# Substitutions in an antibody Fv against an XRE family transcriptional regulator

Target, an XRE family transcriptional regulator: MISNLIKNDIERNPRMKRTYQDQDEALEFAMAVVKLRDELGWSQRKLADALGKPQSTIARIENGDSKPNLDTMEAIARVTNKQLKIAYI

Starting Fv (heavy chain H: and light chain L:, each numbered sequentially): VH: EVQLVQSGAEVKKPGSSVKVSCKASGGTSSDYSVSWVRQAPGQGLEWMGGIYSVLGIINYAQKFQGRVTITADESTSTAYMELSSLRSEDTAVYYCARKEFTRNLESTISWGQGTLVTVSS VL: NFMLTQPHSVSESPGKTVTISCTRSSGSIGDNNVYWYQQRPGSAPTTVIYRSTERASGVPDRFSGSIDSSSNSASLTISGLKTEDEADYYCQSTDDSTLAKVFGGGTKLTVL

Predicted structure:
């Protein structure tokens, strides 16, 4: 039912396909950042400070409201002493 | 939503091992963390260690390093904690606490009912 | 490594407000999330506050969590105190140098 609404919206406006894809990707990145912060027990403020960014930037990423670019994801890995792993599936 | 059912109470002799299970049900995800926390009689809560399922990361409290092993079986949605070289001071109620990581990103920590382990000669 | 120090016990009358403190011995309380758990006698703990200030599902609005950088502490505040609030309360945070979860010693709340 929901997928039919998305499919119909894309047929009426093909640019909506990228919009829906961006939302799905934003949620995947949100989940990755939330889990990383959970392991470290870091507050959003602590992660933001380590990146030199406003806390609201972290909040938007974690809520799925903003998709981080690759540079941001790499910076998160550096400040948390993690390795970023990327794969095509 | 998620319910955690732990294995039953155990009576163990000093020097033996115990393995406590924690089975999750009710809308579980493959992406979760489980912490193990114990409480000796009349005492506070003490963290023993935890596991992240997808990342495969396991962290142990320094006090238990070398005596505790935490594992998870994805096919049965069950986490395990094994404590070896048991002593009388290991007599406690052992709890599992589980957090789900889902697309909604809101989660609470669910607690199991507890498993009493009594170590006595 | 750090410790979380809680008062051993607190008491207050029904309808009043009580605050339970959780003071971190080293490093900043604001660097790591603080969780609060309630444990009634004979029961498993339940989560009251997560991420320092957020109520868990089903927790009444009269429970709130806060952080105070100047005293390097977290607080659990219970307003409109009820007799069913009588329980042990634990704070918990993370030592990000060891990734260990650190519990406070617990506070027995008595409602008289």
């Amino acid at each position: 039912m929901i997928s039919n609404l998305i499919k119909n919206d894309i047929e009426r406006n093909p640019r909506m396909k990228r919009t829906y894809q961006d939302q799905d990707e934003a949620l995947e990145f949100a989940m990755a950042v939330v889990k990383l912060r959970d392991e470290l027990g870091w507050s959003q403020r602590k992660l933001a400070d380590a990146l030199g960014k406003p806390q609201s930037t972290i909040a938007r990423i974690e809520n799925g409201d903003s998709k981080p670019n690759l540079d941001t994801m790499e910076a998160i890995a550096r400040v948390t002493n993690k390795q970023l792993k990327i794969a095509y599936i | 939503e998620v319910q955690l059912v732990q294995s039953g109470a155990e009576v163990k002799k000093p020097g033996s091992s115990v393995k406590v299970s924690c089975k999750a049900s009710g809308g579980t995800s493959s992406d979760y963390s489980v912490s193990w926390v114990r409480q000796a009689p009349g005492q506070g809560l003490e963290w023993m260690g935890g596991i992240y399922s997808v990342l495969g990361i396991i962290n142990y409290a320094q006090k238990f390093q070398g005596r505790v092993t935490i594992t998870a079986d994805e096919s049965t949605s069950t986490a395990y904690m094994e404590l070896s070289s048991l002593r009388s001071e290991d007599t406690a109620v052992y709890y599992c606490a589980r957090k789900e990581f889902t697309r909604n990103l809101e989660s609470t920590i669910s607690w199991g009912q507890g498993t009493l382990v009594t170590v006595s000669s | 490594n750090f410790m979380l120090t809680q008062p051993h016990s607190v008491s207050e009358s029904p309808g009043k407000t009580v605050t339970i403190s959780c003071t971190r011995s080293s490093g900043s309380i604001g660097d790591n999330n603080v969780y609060w758990y309630q444990q009634r006698p004979g029961s498993a703990p339940t989560t009251v506050i997560y991420r320092s200030t957020e109520r868990a599902s089903g927790v009444p609005d009269r429970f709130s969590g806060s952080i105070d950088s100047s005293s390097n502490s977290a607080s659990l505040t219970i307003s409109g105190l009820k007799t069913e609030d009588e329980a042990d309360y634990y704070c918990q945070s993370t030592d990000d140098s060891t990734l260990a979860k650190v519990f406070g010693g617990g506070t027995k709340l008595t409602v008289l």

All structures and outcomes described here are a model's predictions, unverified by experiment.

## Step 1: L:Asp31→Lys

I'd call L:Asp31→Lys a loser for predicted binding, far behind the starting design. In CDR-L1, the aspartate had formed a salt bridge with target Lys46 and a backbone hydrogen bond with target Ser43. The variant could not be placed reliably, plausibly because it set one positive charge against another. The starting sequence remained the working design.

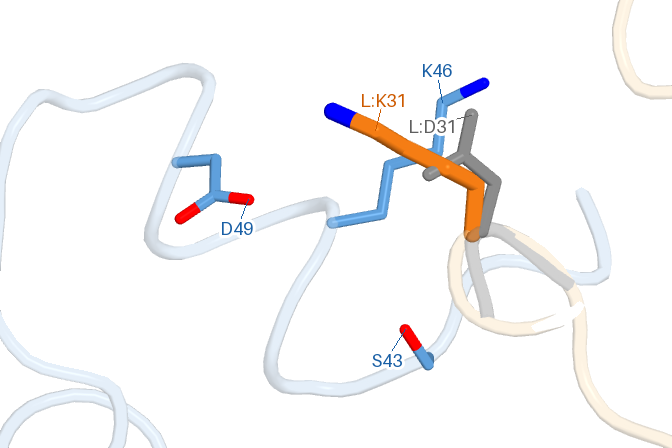
L:Asp31→Lys near target Ser43, Lys46 and Asp49, with the old side chain gray, the new one orange and target residues blue. Each close-up shows one of several predicted models, with close polar atoms joined by dashes; some don't hold up in repeat predictions, and the text doesn't count them.

## Step 2: L:Gly30→Lys and L:Asn33→Arg

When L:Gly30→Lys and L:Asn33→Arg were modeled, the complex was greatly destabilized, and both were dropped. L:Gly30 had hydrogen-bonded through its backbone to target Ser43, and L:Asn33 to the backbone of target Gly41 and Trp42. No dependable pose emerged. Two long, positive side chains may have been too much for this close approach between loops.

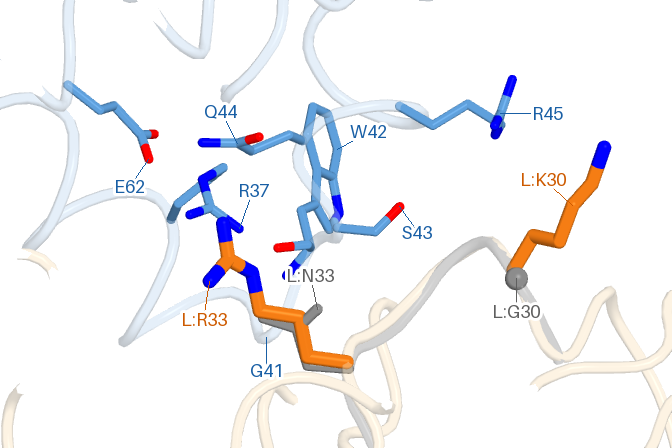
L:Asn33→Arg and L:Gly30→Lys, laid onto the earlier pose, near target Arg37, Gly41, Trp42 and Ser43.

## Step 3: L:Asn32→His and L:Tyr35→Ala

L:Asn32→His with L:Tyr35→Ala in CDR-L1: likely a better binder than the working design. The asparagine had hydrogen-bonded to the backbone of target Leu40 and Gly41, whereas the histidine ring lay against target Gly41 and Trp42. Alanine gave up only the tyrosine's glancing contact with target Asp38.

Nearby, L:Asp96 exchanged its packing against target Trp42 for a salt bridge with target Lys46. That bridge and the ring's packing may both have helped, though neither substitution could be credited alone. Both were carried forward.

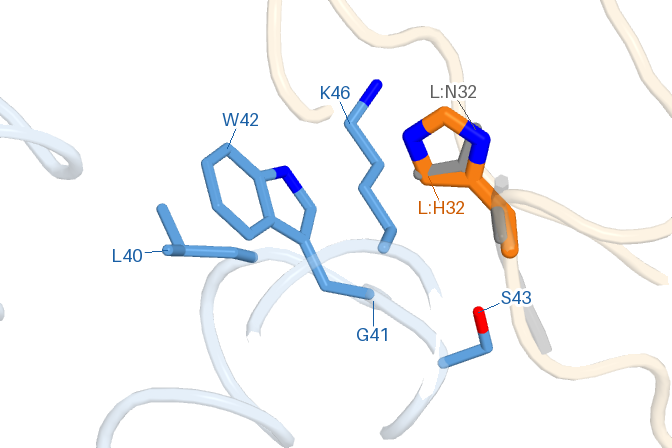
L:Asn32→His beside target Leu40, Gly41, Trp42 and Lys46.

## Step 4: L:Asp96→Trp

L:Asp96→Trp, within CDR-L3, was predicted to disfavor binding strongly and was discarded. The aspartate had hydrogen-bonded to target Trp42 and paired with target Lys46. With tryptophan the model found no convincing arrangement, perhaps because a large, uncharged ring could not stand in for the carboxylate.

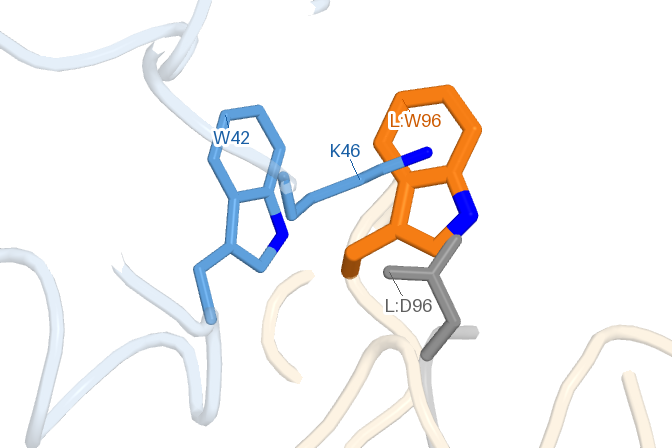
L:Asp96→Trp beside target Trp42 and Lys46.

## Step 5: H:Leu105→Phe and L:Thr94→Ala

Following H:Leu105→Phe and L:Thr94→Ala, predicted binding was reduced, and neither was kept. The CDR-H3 leucine had nestled among target Leu27, Ala30, Met31 and Asn63, but phenylalanine rested on target Val34 instead. In CDR-L3, threonine had pressed against target Gly41, which alanine only grazed. Poorer packing at either site could have been responsible.

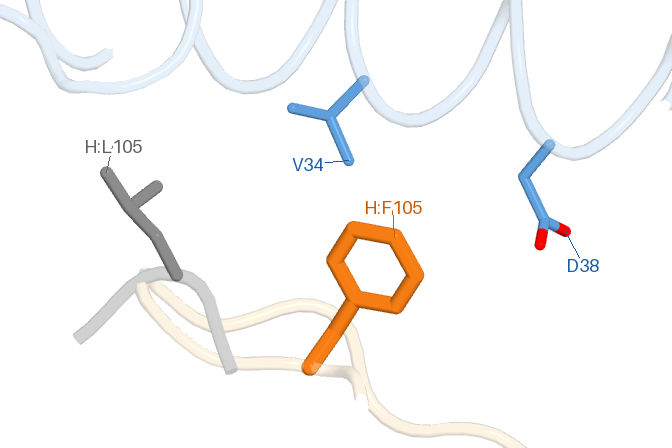
H:Leu105→Phe near target Val34 and Asp38, with the old binder laid onto the new pose.

## Step 6: H:Phe101→Tyr

I'd call H:Phe101→Tyr neutral for predicted binding. This CDR-H3 ring still lay against target Lys35 and Asp38, and its new hydroxyl hydrogen-bonded to the latter. H:Val54 and H:Leu55 also gained contacts, but H:Tyr52 lost its hold on target Asp38. The gains and losses seemed to cancel, and phenylalanine stayed.

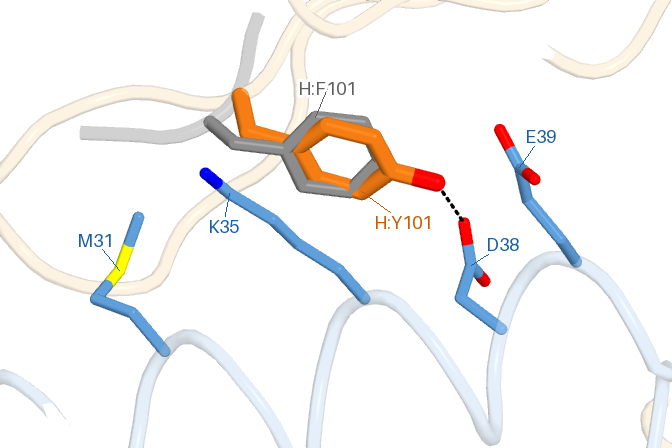
H:Phe101→Tyr with target Met31, Lys35, Asp38 and Glu39.

## Step 7: H:Thr102→Met and L:Asp96→Gln

When H:Thr102→Met and L:Asp96→Gln were modeled, the complex was destabilized. Methionine in CDR-H3 only brushed target Met31, as threonine had. Glutamine preserved the hydrogen bond to target Trp42 and packed against it, but lacked the salt bridge with target Lys46. The missing charge was the likelier cause, although other contacts shifted too. The pair was set aside.

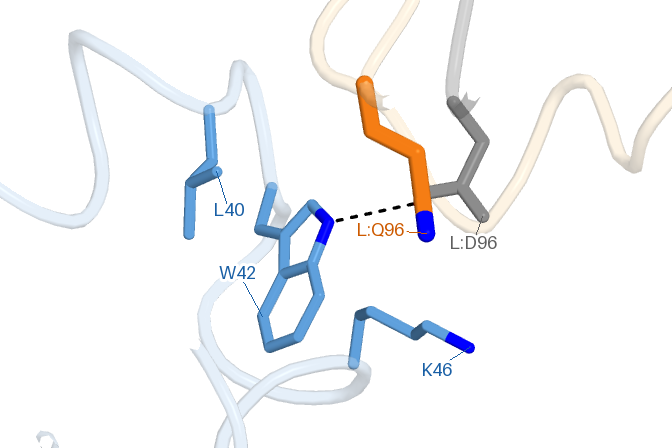
L:Asp96→Gln near target Leu40, Trp42 and Lys46.

## Step 8: H:Thr102→Val and L:His32→Val

H:Thr102→Val with L:His32→Val: likely a poorer binder than the working design, and not retained. H:Val102 remained at the fringe of target Met31. L:Val32 merely skimmed target Gly41 and Trp42, where histidine had packed, suggesting that valine was too short. H:Leu105 also lost packing on the target helix, so the cost may not have been purely local.

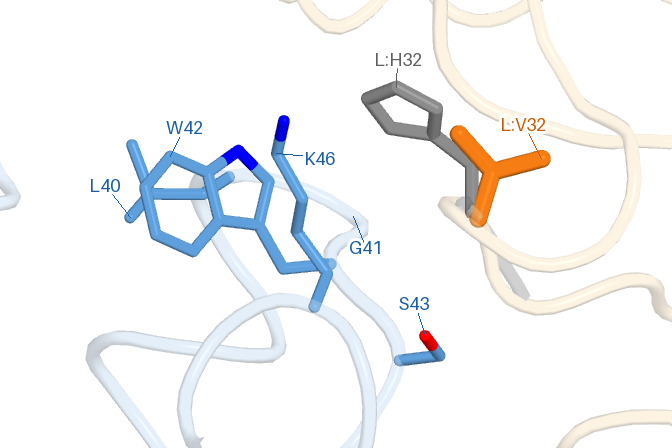
L:His32→Val beside target Gly41, Trp42 and Ser43.

## Step 9: L:Asp96→Leu

Within the binding region, L:Asp96→Leu strongly disfavored binding in the model and was rejected. Leucine is branched like aspartate but cannot reproduce its polar bonds to target Trp42 and Lys46, and no reliable pose was found. Taken with tryptophan and glutamine, this pointed to a need for the carboxylate more than a simple limit on size.

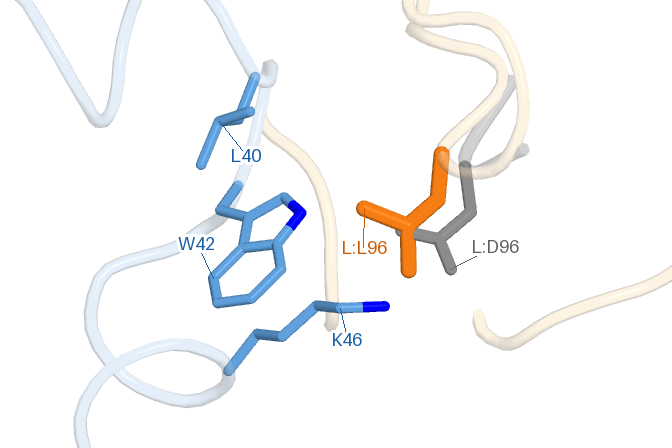
L:Asp96→Leu, laid onto the earlier pose, near target Leu40, Trp42 and Lys46.

## Step 10: H:Lys99→Thr and L:Asn33→Asp

Following H:Lys99→Thr and L:Asn33→Asp, predicted binding was essentially unaltered. The CDR-H3 lysine had formed a salt bridge with target Asp38, while threonine made no lasting contact. L:Asp33 kept the backbone bond to target Gly41, lost the bond to target Trp42 and paired with target Arg37. One salt bridge may have offset the other. The working design stood.

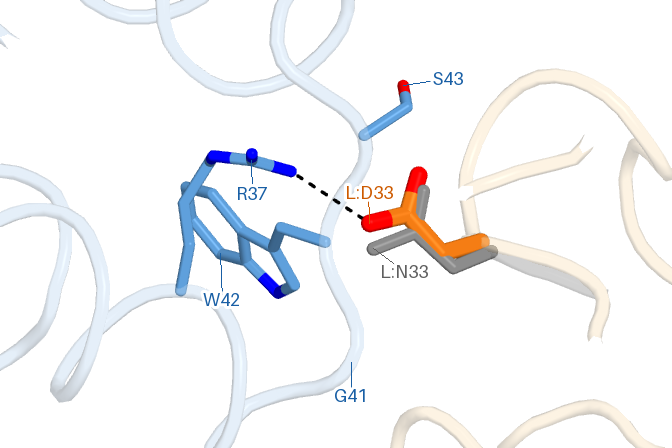
L:Asn33→Asp with target Arg37, Gly41, Trp42 and Ser43.

## Step 11: H:Asp31→Thr

I'd call H:Asp31→Thr a loser for predicted binding, by a wide margin. Threonine in CDR-H1 still touched target Lys35 but could not pair with its charge. Salt bridges from H:Arg103 to target Asp24 and from L:Asp96 to target Lys46 also vanished, so the large penalty may have reflected a broader loosening. Aspartate was retained.

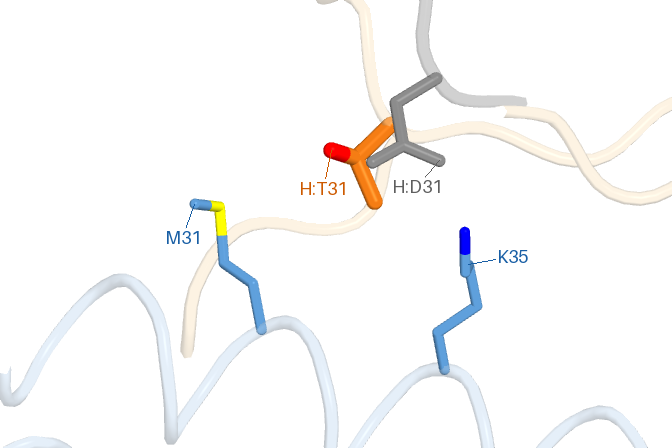
H:Asp31→Thr beside target Met31 and Lys35.

## Step 12: L:Asp31→Ser

Modeling L:Asp31→Ser gave a less stable complex, and it was not adopted. In the working design, this aspartate packed against target Lys46 without the original salt bridge. Serine preserved that packing and the backbone bonding to target Ser43, so the local contacts did not explain the result. Elsewhere, L:His32 slipped off target Trp42, and H:Glu106 approached the like-charged target Asp38.

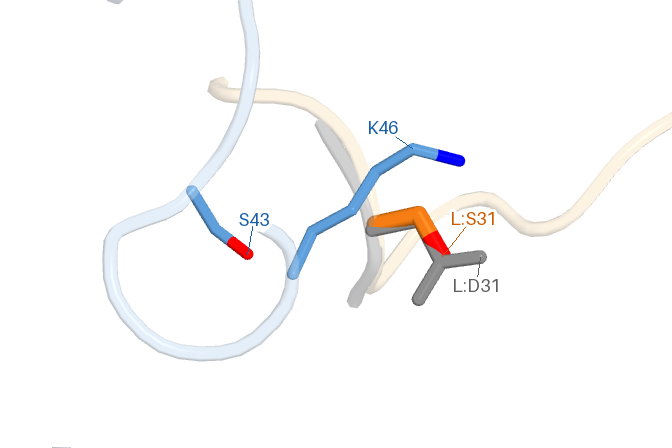
L:Asp31→Ser beside target Ser43 and Lys46.

## Step 13: H:Arg103→Asn and L:Asn33→Ser

H:Arg103→Asn with L:Asn33→Ser: likely a far poorer binder than the working design. The CDR-H3 arginine had paired with target Asp24 and leaned on target Met31, whereas asparagine hardly reached the helix. Serine kept the backbone bond to target Gly41 but lost the bond to the backbone of target Trp42. Either shortening could have mattered, and both were dropped.

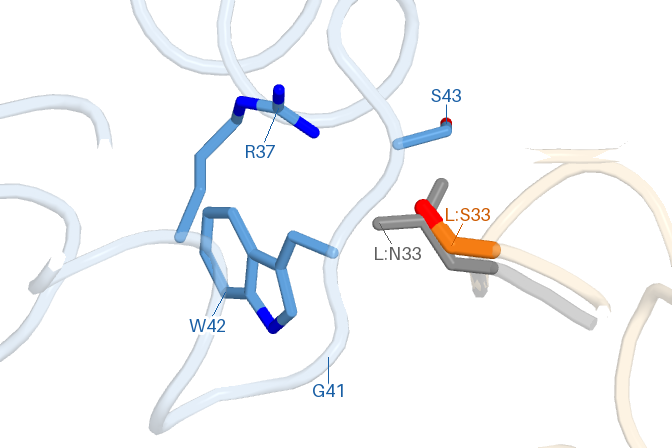
L:Asn33→Ser near target Arg37, Gly41, Trp42 and Ser43.

## Step 14: H:Asp31→Ile and L:Gly30→Ile

Together, H:Asp31→Ile and L:Gly30→Ile had a neutral influence on predicted binding and were not carried forward. H:Ile31 lost the aspartate's contacts with target Lys35, but neighboring H:Tyr32 engaged that residue, while H:Tyr52 released target Asp38. L:Ile30 kept the backbone bond to target Ser43 and added packing against target Arg45. The new contacts may have compensated for a missing charge that had seemed costly with H:Thr31.

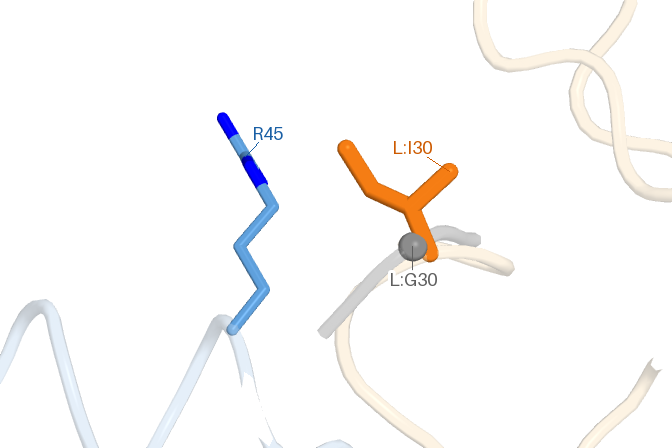
L:Gly30→Ile beside target Arg45.

## Step 15: L:Leu99→Trp

Following L:Leu99→Trp, computed binding was reduced. The larger CDR-L3 side chain extended leucine's packing on target Leu40 to target Glu39, but L:Asp96 lost its bonds to target Trp42 and Lys46. The extra surface apparently did not repay that disturbance, and leucine stayed.

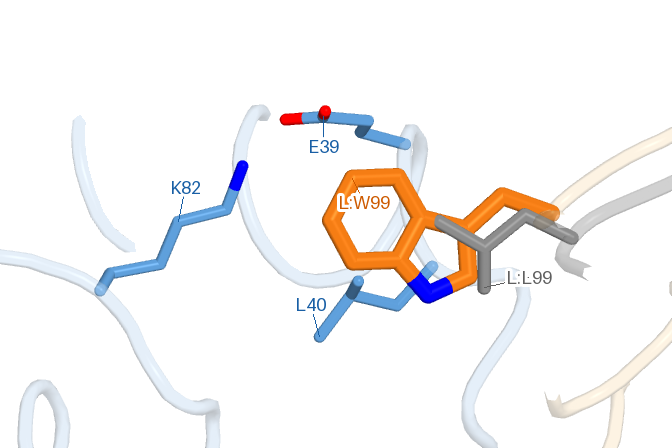
L:Leu99→Trp near target Glu39, Leu40 and Lys82.

## Step 16: H:Tyr52→Ser

I'd call H:Tyr52→Ser a winner for predicted binding, and it entered the working design. The CDR-H2 tyrosine had packed against and hydrogen-bonded to target Asp38 and Glu39. Serine bonded only to target Glu39, but H:Ser33 joined it there, and H:Val54 settled against target Lys35 and Glu39.

The smaller side chain probably let its neighbors fit the helix more closely. This appeared to outweigh the losses, which included H:Ile57's packing and H:Arg103's salt bridge with target Asp24.

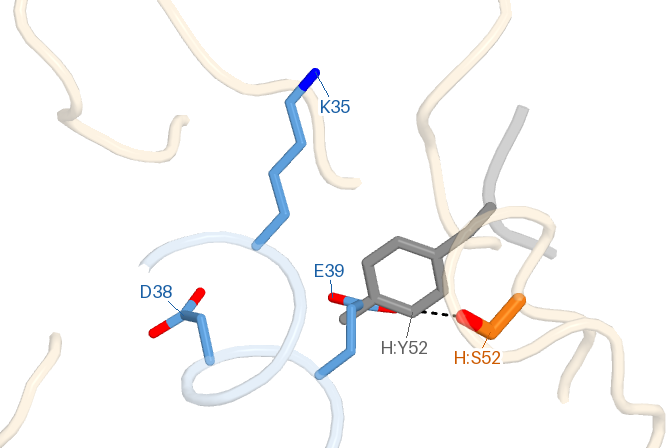
H:Tyr52→Ser with target Lys35, Asp38 and Glu39.

## Step 17: H:Phe101→Leu and L:His32→Met

When H:Phe101→Leu and L:His32→Met were modeled, the complex was stabilized, and both were kept. Phenylalanine had covered target Lys35, Asp38 and Glu39, while leucine sat on the more hydrophobic patch of target Met31, Val34 and Lys35. Histidine had by then been resting on target Gly41 and Lys46, and methionine reached target Trp42 as well.

H:Lys99 also traded its salt bridge with target Asp38 for a bond to that residue's backbone. Better-matched nonpolar packing was a plausible reason for the gain, but each substitution's share was unresolved.

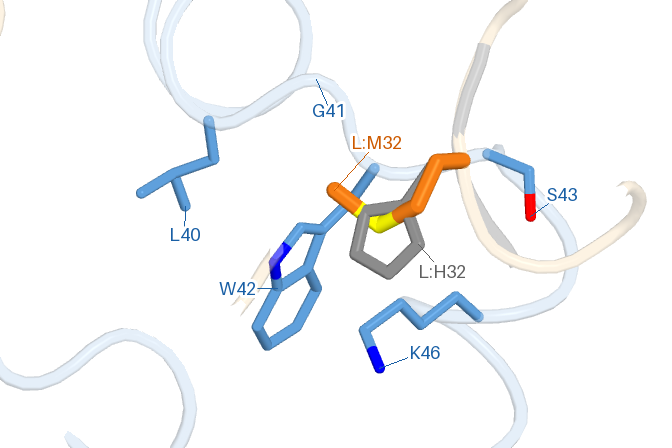
L:His32→Met beside target Gly41, Trp42 and Lys46.

## The resulting design

The best design overall carried H:Tyr52→Ser, H:Phe101→Leu, L:Asn32→Met (by way of histidine) and L:Tyr35→Ala. It was predicted to bind far better than the start, with a confidently modeled interface.

Final sequence: VH: EVQLVQSGAEVKKPGSSVKVSCKASGGTSSDYSVSWVRQAPGQGLEWMGGISSVLGIINYAQKFQGRVTITADESTSTAYMELSSLRSEDTAVYYCARKELTRNLESTISWGQGTLVTVSS VL: NFMLTQPHSVSESPGKTVTISCTRSSGSIGDMNVAWYQQRPGSAPTTVIYRSTERASGVPDRFSGSIDSSSNSASLTISGLKTEDEADYYCQSTDDSTLAKVFGGGTKLTVL

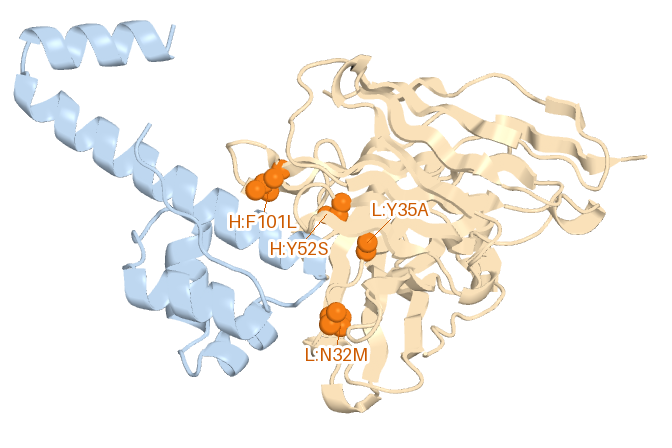
The whole final complex, with the target pale blue, the binder pale orange and side chains that differ from the start as orange spheres.

## What this target wants from a binder

Along the target helix, the predictions favored aliphatic packing from H:Leu101 and H:Leu105 around target Met31, and small hydroxyl groups from H:Ser33 and H:Ser52 at target Glu39. Complementary charges surrounded these in the final model: H:Asp31 with target Lys35, H:Lys99 with target Glu39, and H:Arg103 with target Glu28.

Around the target loop from Gly41 to Ser43, they favored backbone hydrogen bonds from CDR-L1, aspartate at L:31, and a side chain at L:32 long enough to pack, such as methionine or histidine. The most consistent preference was for L:Asp96, whose carboxylate linked target Trp42 and Lys46.

The predictions argued against adding positive charge to CDR-L1, neutralizing L:Asp96 or placing a bulky ring at L:99. Removing a charged side chain from a salt bridge was tolerated only when new contacts appeared elsewhere. Larger residues offered no dependable advantage, and the favored ones seemed to leave their neighbors room to reach the target.